The target is a PqqD family peptide chaperone of the HPr-rel-A system, from Victivallales. The sequence used, which may be one domain of the protein, is: MFLNPQIVFRREFDGSGLLFHPDTGEVFALNPTAAAICELIAAGERDEAELLNSLARSTRLPPEAPADLRTFLAQLRRRGFLTE

The site is a set of strands with their adjoining loops, and it mixes hydrophobic side chains (V8, F13, L18, F20, V27) with charged ones (R10, E12, D14). The binder is a 94-residue minibinder that meets it through helix 3, helix 4 and the loop between them. It starts as: SYDKELDEIAEALIKGDFETAEKLNEELKKKLRERGLSALAKLVDWGVKTTIRIIKKIKSGELDLEGLTEKEQITKVVEDRMKFLKESAKIMTQ

A model of the two together, with the target as the first chain:
Amino acid sequence: MFLNPQIVFRREFDGSGLLFHPDTGEVFALNPTAAAICELIAAGERDEAELLNSLARSTRLPPEAPADLRTFLAQLRRRGFLTE
Amino acid sequence: SYDKELDEIAEALIKGDFETAEKLNEELKKKLRERGLSALAKLVDWGVKTTIRIIKKIKSGELDLEGLTEKEQITKVVEDRMKFLKESAKIMTQ
């Protein structure tokens, strides 16, 4: 998976973030966990397992984390922020 | 362009006048929606509200951009945000 090369991803000074799609006008606010996930994808993480492993290095993951990640990634795909 | 409106909001934010900044934000959002620019209105709203949140964290000590005074940190945050909003507005209104 990749961030759509046409979208804008930015981190904010407080660890939150934004996804902005200039062609569709879509604005998607990111909490700090979501922004960290997008940063990992931008840095080269290619699948769910890599993302979960990287997140687990910095915090204890709850049991629902894999399902929550899948839901989040599906949401990004629907809105045009991710590509295969 | 919406540079003038964004500069007025920036001035209020740097002064810590969040009541005025929120009022100006609502006025700009209304203008944008009336012109069919609802996506830009959402982006501006995100920008103002998150900037207020970040300024409050700087003032409380929760966030510290090391190497800068409080006023320098607030100015940096506001100016970075307004640059992004102004550039986005230009793209979205072309």
């Amino acid at each position: 998976m990749f961030l759509n090369p046409q979208i804008v991803f930015r981190r904010e000074f407080d660890g939150s973030g934004l996804l902005f799609h200039p062609d569709t006008g879509e604005v998607f606010a990111l909490n700090p966990t979501a922004a960290a996930i997008c940063e990992l994808i931008a840095a080269g993480e290619r699948d769910e397992a890599e993302l979960l492993n990287s997140l687990a290095r910095s915090t204890r993951l709850p049991p629902e984390a894999p399902a929550d990640l899948r839901t989040f990634l599906a949401q990004l795909r629907r809105r045009g922020f991710l590509t295969e | 362009s919406y540079d003038k409106e964004l500069d007025e909001i920036a001035e209020a934010l740097i002064k810590g006048d969040f009541e005025t900044a929120e009022k100006l934000n609502e006025e700009l959002k209304k203008k944008l929606r009336e012109r069919g620019l609802s996506a830009l209105a959402k982006l501006v709203d995100w920008g103002v509200k998150t900037t207020i949140r970040i300024i409050k964290k700087i003032k409380s000590g929760e966030l510290d951009l090391e190497g800068l005074t409080e006023k320098e940190q607030i100015t940096k945050v506001v100016e970075d945000r307004m640059k992004f909003l102004k550039e986005s507005a230009k793209i979205m209104t072309q």

All structures and binding effects here are computed predictions, not experimental measurements. Each variant is built on the best design so far and compared with it, and mutations are always in the binder.

F84L is predicted to impair binding. F84, in helix 4, lies against the target's V8, R10 and L18, and with leucine the complex can no longer be placed reliably. Leucine is still hydrophobic, so the patch probably needs the reach and flat face of the ring.

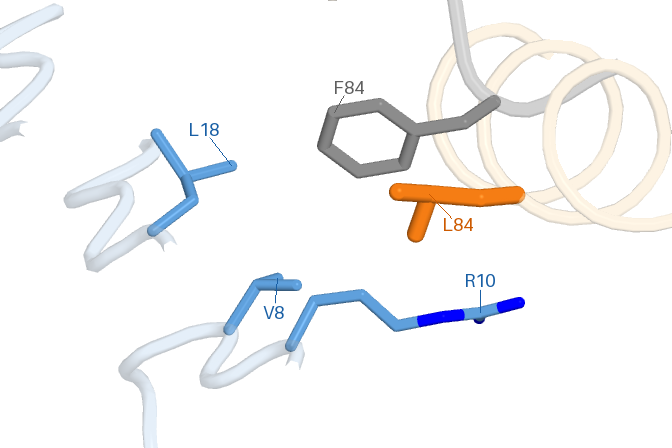
F84L beside target V8, R10 and L18, with the old side chain gray, the new one orange and target residues blue. Only one of the repeated predictions is pictured each time, with dashes for its possible hydrogen bonds; the description keeps to bonds found in a majority of the models.

L63P underperforms in silico. The loop leucine rests on the target's F13, whereas the proline variant has no dependable binding geometry. Proline offers less side chain and restricts the backbone, and either could disturb the loop's fit around that ring.

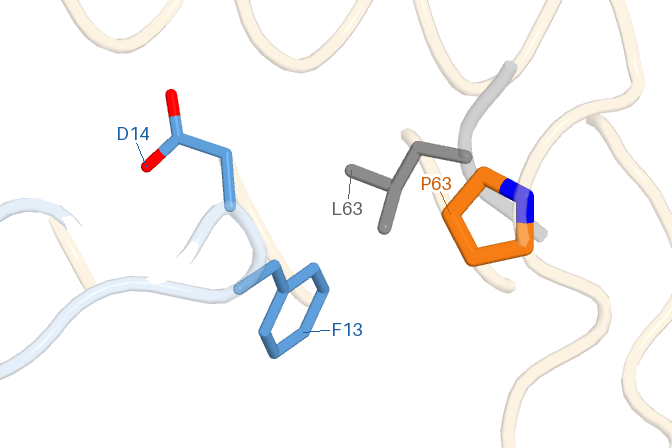
L63P with target F13 and D14.

K76Y is predicted to leave binding about the same. This helix 4 lysine touches the target's F13, and so does the tyrosine. An aromatic partner apparently adds little here, so K76 stays.

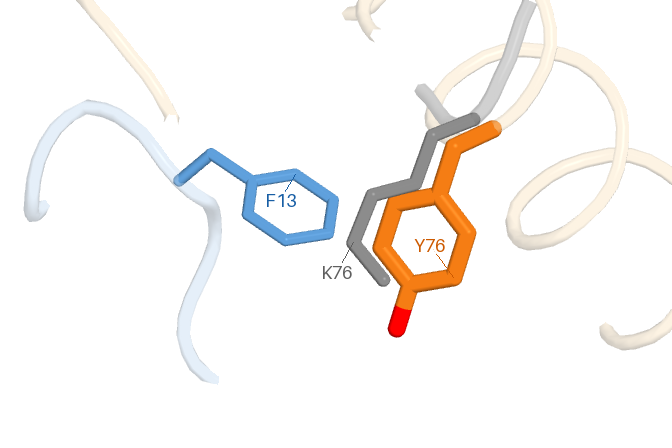
K76Y next to target F13.

A39S is predicted to be tolerated, without a gain. Serine sits against the target's G25 just as alanine does in helix 3, although binder L43 loses contact with target L18. The spot seems to accept a small side chain with or without a hydroxyl.

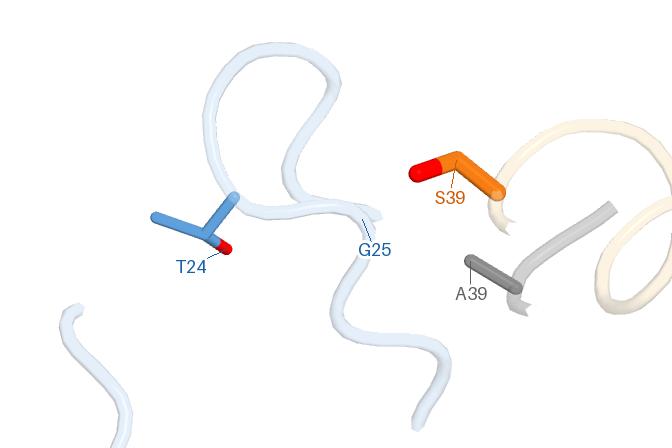
A39S near target T24 and G25.

With L43V, the design is predicted to bind more weakly. L43 extends from helix 3 to the target's L18, F20 and V27, and the valine version's placement is uncertain. Valine is shorter and less favorable in a helix, so it may fill this hydrophobic patch poorly.

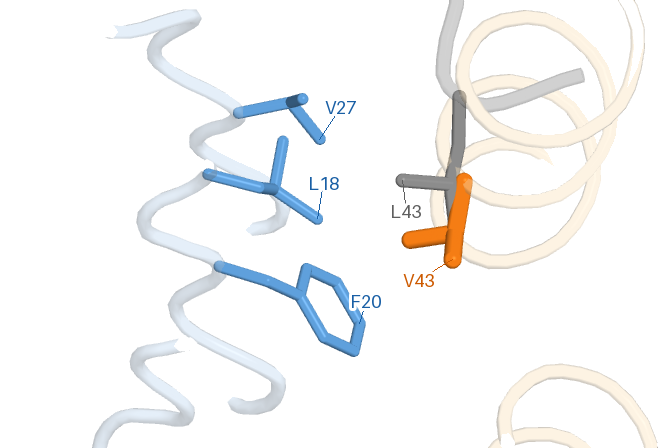
L43V with target L18, F20 and V27.

A39R is predicted to be damaging. The alanine's close approach to target G25 gives way to a complex that cannot be modelled with confidence. Since serine is accepted here, a lack of room for arginine is the likely problem.

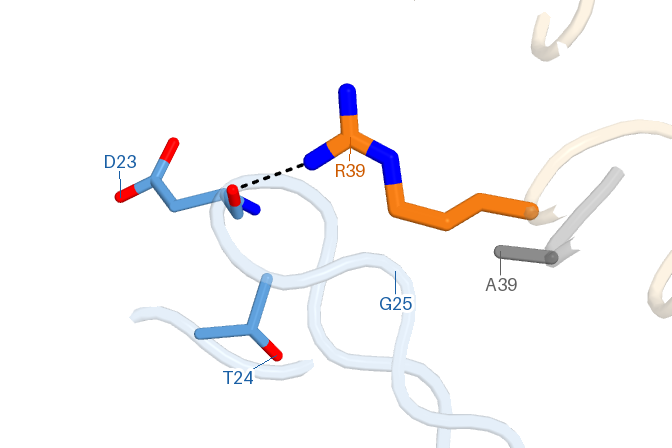
A39R alongside target D23, T24 and G25.

L43K underperforms by a large margin in silico. No trustworthy arrangement emerges once lysine replaces the leucine facing target L18, F20 and V27. Putting a charge among nonpolar groups presumably costs more than the shortening to valine does.

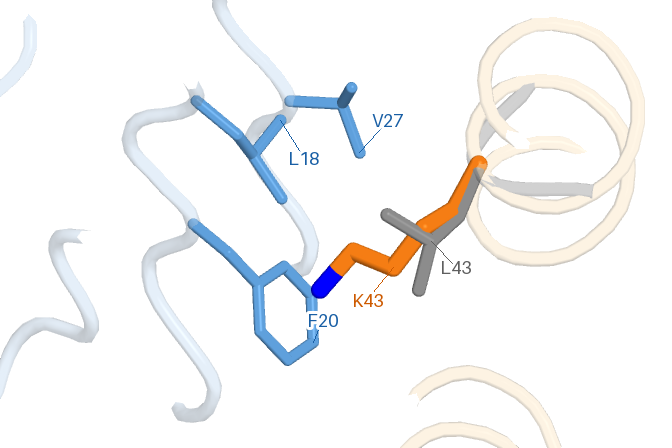
L43K laid onto the earlier design's pose, with target L18, F20 and V27.

D80E is predicted to impair binding. D80, in helix 4, forms a salt bridge with the target's R10 and touches F13, while lying near the like-charged E12. Glutamate keeps the charge, yet the docking becomes unreliable, which suggests that one extra methylene misplaces the carboxylate.

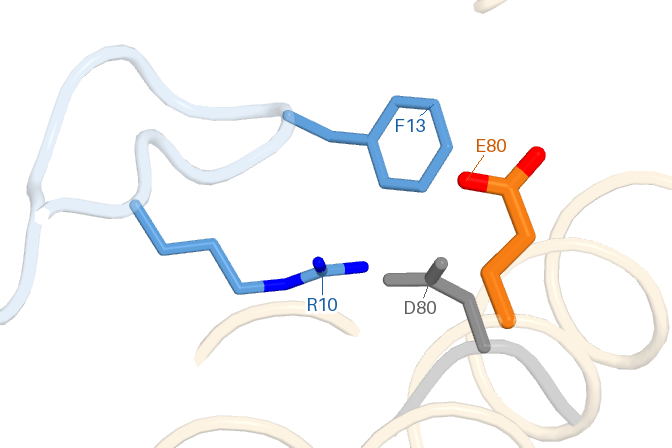
D80E with target R10 and F13.

For K57D, predicted binding is essentially unchanged. The helix 3 lysine leans on the target's D14 and forms a salt bridge with it. Aspartate puts a like charge there instead, and binder L43 loses target V27. The contacts do not explain why this costs so little, though the ion pair may be exposed and weak. K57 is retained.

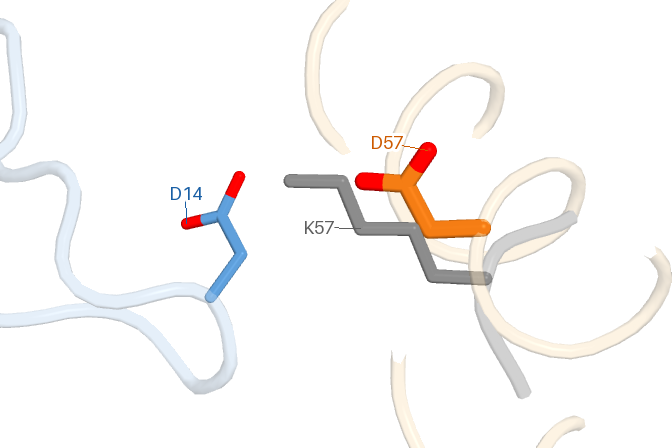
K57D beside target D14.

R53Y is predicted to bind more weakly. From helix 3, R53 makes a salt bridge to target D14 and a hydrogen bond to S16, and with tyrosine the binder's position is unresolved. Tyrosine cannot supply the charge, and R53 appears to be a more important partner for D14 than K57 is.

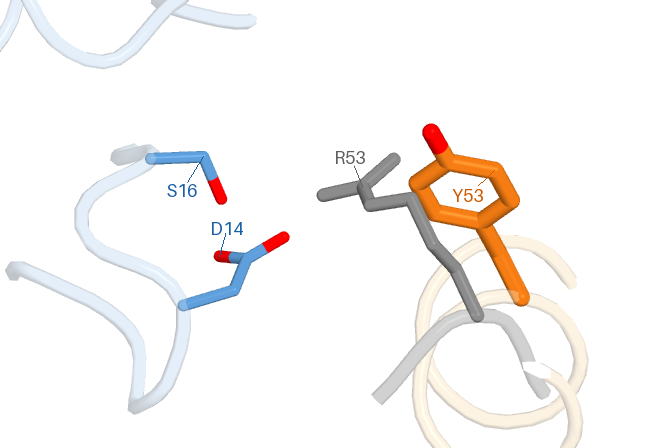
R53Y with target D14 and S16.

K76E is predicted to be tolerated, with no advantage. Glutamate gives up the lysine's contact with target F13 and finds no lasting replacement. Binder L43 also loses target L18 and V27, and binder K57 no longer leans on D14. These contacts seem individually dispensable.

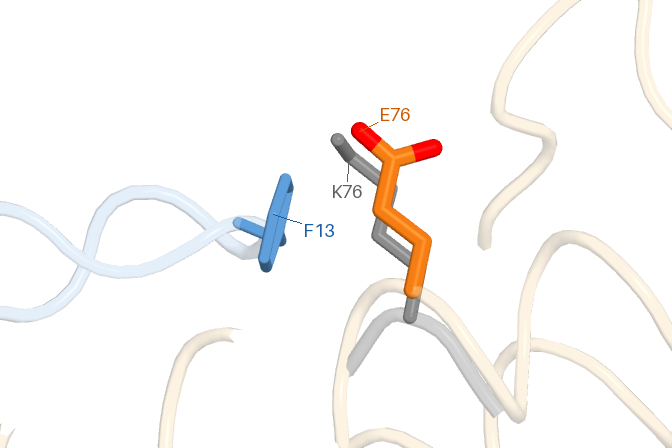
K76E near target F13.

K76R performs on a par with the starting design in silico. Arginine only grazes target F13, and binder L43 again loses target L18 and V27. With aromatic, acidic and basic replacements all neutral, position 76 looks peripheral, and the lysine stays.

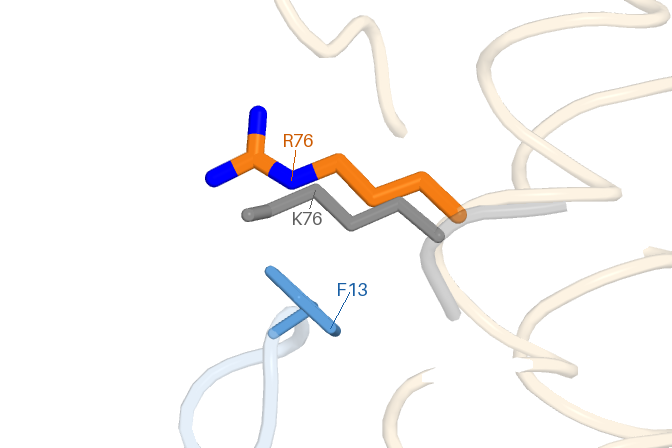
K76R and target F13.

K42R is predicted to improve binding. The helix 3 lysine has no persistent contact with the target, but arginine hydrogen-bonds to the backbone of G25 and lies against V27. Its longer reach and broad guanidinium group plausibly secure this edge of the site, even though binder L43 loses V27 and K57 stops leaning on D14. K42R is carried forward.

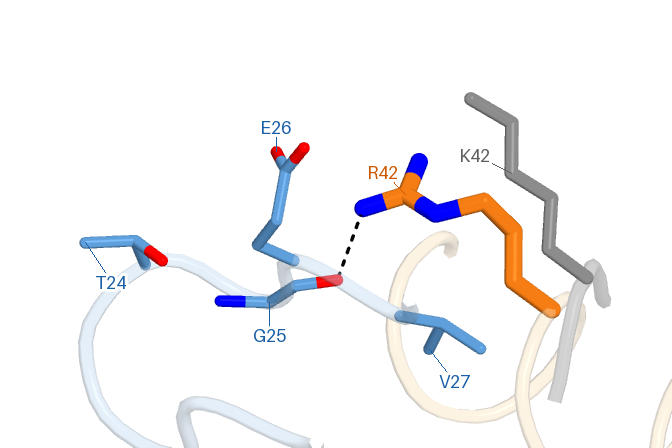
K42R with target T24, G25, E26 and V27.

L65A is predicted to be severely damaging. L65 is the second loop leucine on the target's F13, and trimming it to a methyl group leaves no well-defined complex. Together with L63P, this suggests that the loop provides an important hydrophobic wall around F13.

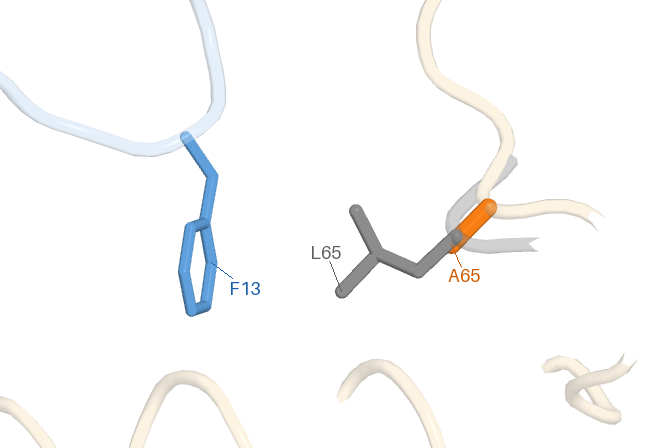
L65A beside target F13.

With F84P, predicted binding is much weaker. The ring that covers target V8, R10 and L18 is gone, and the binder has no reliable placement. Proline probably also distorts helix 4, which would explain a heavier penalty than leucine's.

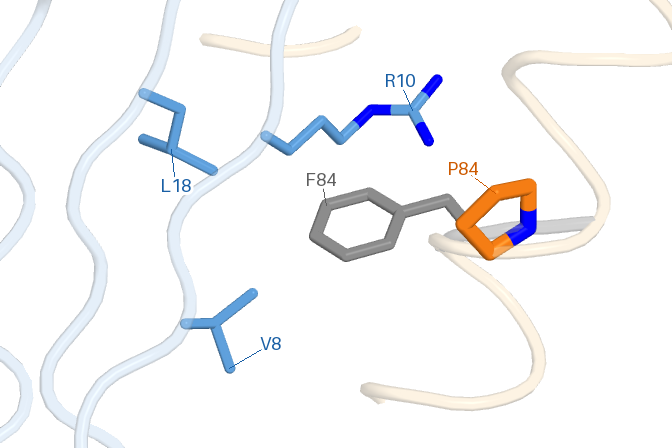
F84P laid onto the earlier design's pose, with target V8, R10 and L18.

R81Q outperforms the best design so far by a wide margin in silico. R81, in helix 4, forms a salt bridge with target E12 but sits close to the positive R10. Neutral glutamine can both donate and accept hydrogen bonds, and it bonds to both residues. Binder W46 also gains contact with R10, binder T50 meets E12, and binder D80 is no longer close to that like charge. Relief of repulsion and a closer fit likely outweigh the lost salt bridge. R81Q joins K42R.

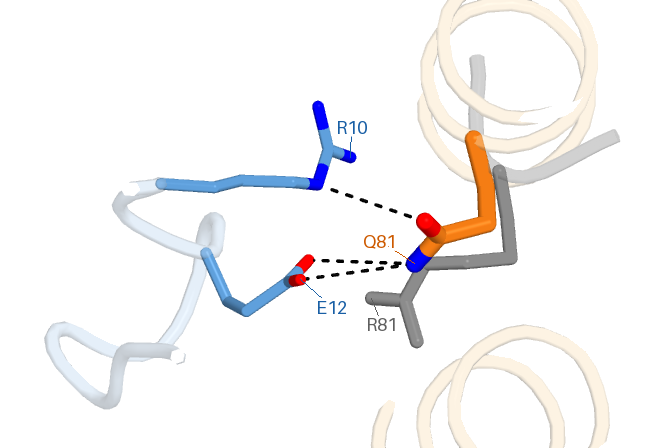
R81Q with target R10 and E12.

W46Y is predicted to be advantageous. By now the helix 3 tryptophan touches target R10, E12, L18 and V27. Tyrosine lets go of R10, keeps the other three and adds a hydrogen bond to E12. A ring with a hydroxyl seems well suited to this boundary between nonpolar and acidic surface, and W46Y is kept too.

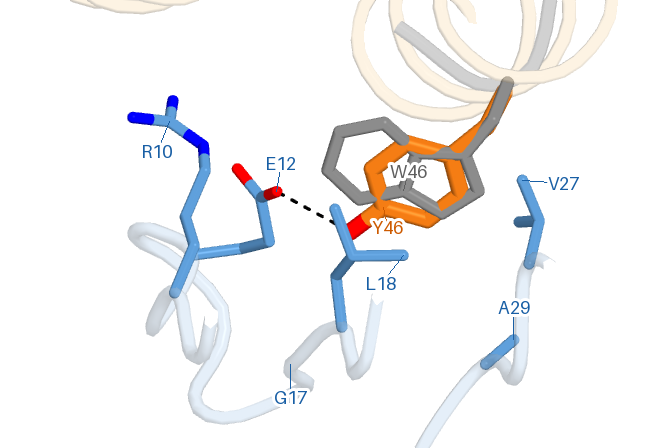
W46Y among target R10, E12, G17, L18, V27 and A29.

V77R is predicted to impair binding sharply. Arginine still touches target F13 from helix 4, as valine does, but the neighboring binder residue K76 no longer does. That loss alone is an unlikely cause, given that K76E is tolerated. More plausibly, a long charged side chain fits badly in the nonpolar enclosure around F13.

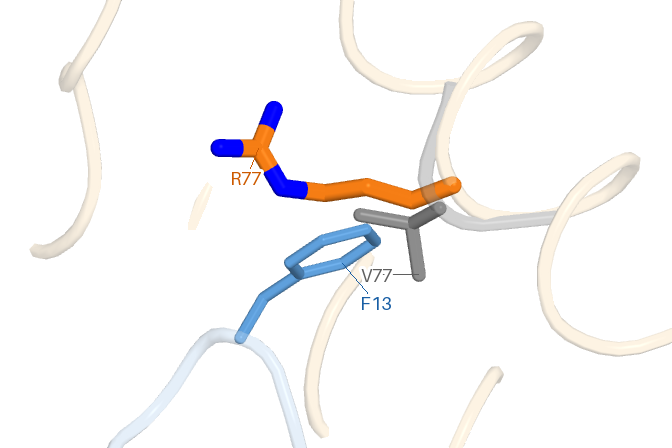
V77R next to target F13.

I54V makes no clear difference to predicted binding. Both side chains touch target D14 from helix 3, so isoleucine's extra methyl group apparently contributes little. I54 stays.

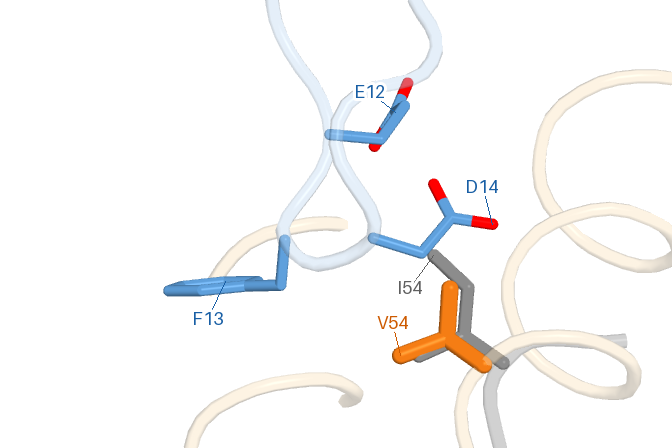
I54V with target E12, F13 and D14.

The best design overall is K42R+R81Q+W46Y, which is predicted to bind far more tightly than the start and has a confidently modelled interface. Its sequence is: SYDKELDEIAEALIKGDFETAEKLNEELKKKLRERGLSALARLVDYGVKTTIRIIKKIKSGELDLEGLTEKEQITKVVEDQMKFLKESAKIMTQ

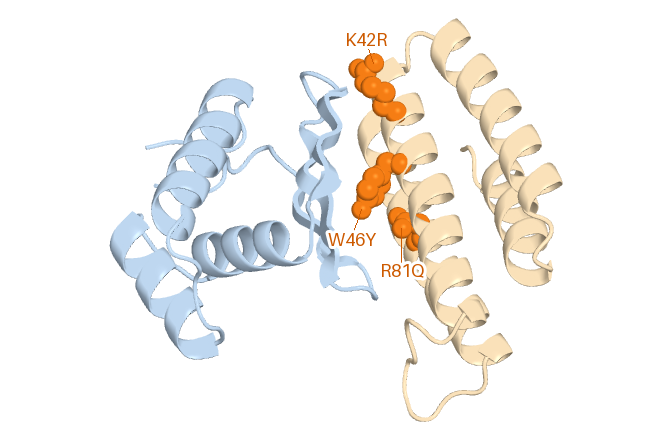
The final complex, with the target pale blue, the binder pale orange and the side chains that differ from the start as orange spheres.

For this target, the predictions favor hydrophobic coverage of two regions. Around target F13, keep leucines at binder positions 63 and 65 and a compact nonpolar residue at 77. On the strands, keep F84 over target V8, R10 and L18, and L43 against F20. Binder M92 also touches F20, but its importance is untested.

The polar positions call for specific shapes. At the target's R10 and E12, the predictions favor the short acid D80, a neutral hydrogen-bonding Q81 and the hydroxyl-bearing ring of Y46. They also favor R53 for target D14 and S16, R42 for the backbone of target G25, and a small residue at 39. Positions 54, 57 and 76 accept the replacements tried but gain nothing from them.

The changes predicted to hurt are shrinking the side chains at 43, 65 or 84, putting a positive charge at 43 or 77, adding bulk at 39, lengthening the acid at 80, swapping R53 for tyrosine, and placing proline at 63 or 84. A salt bridge is also not worth keeping at any price: beside the target's oppositely charged R10 and E12, a neutral residue that bonds to both gives the largest predicted gain.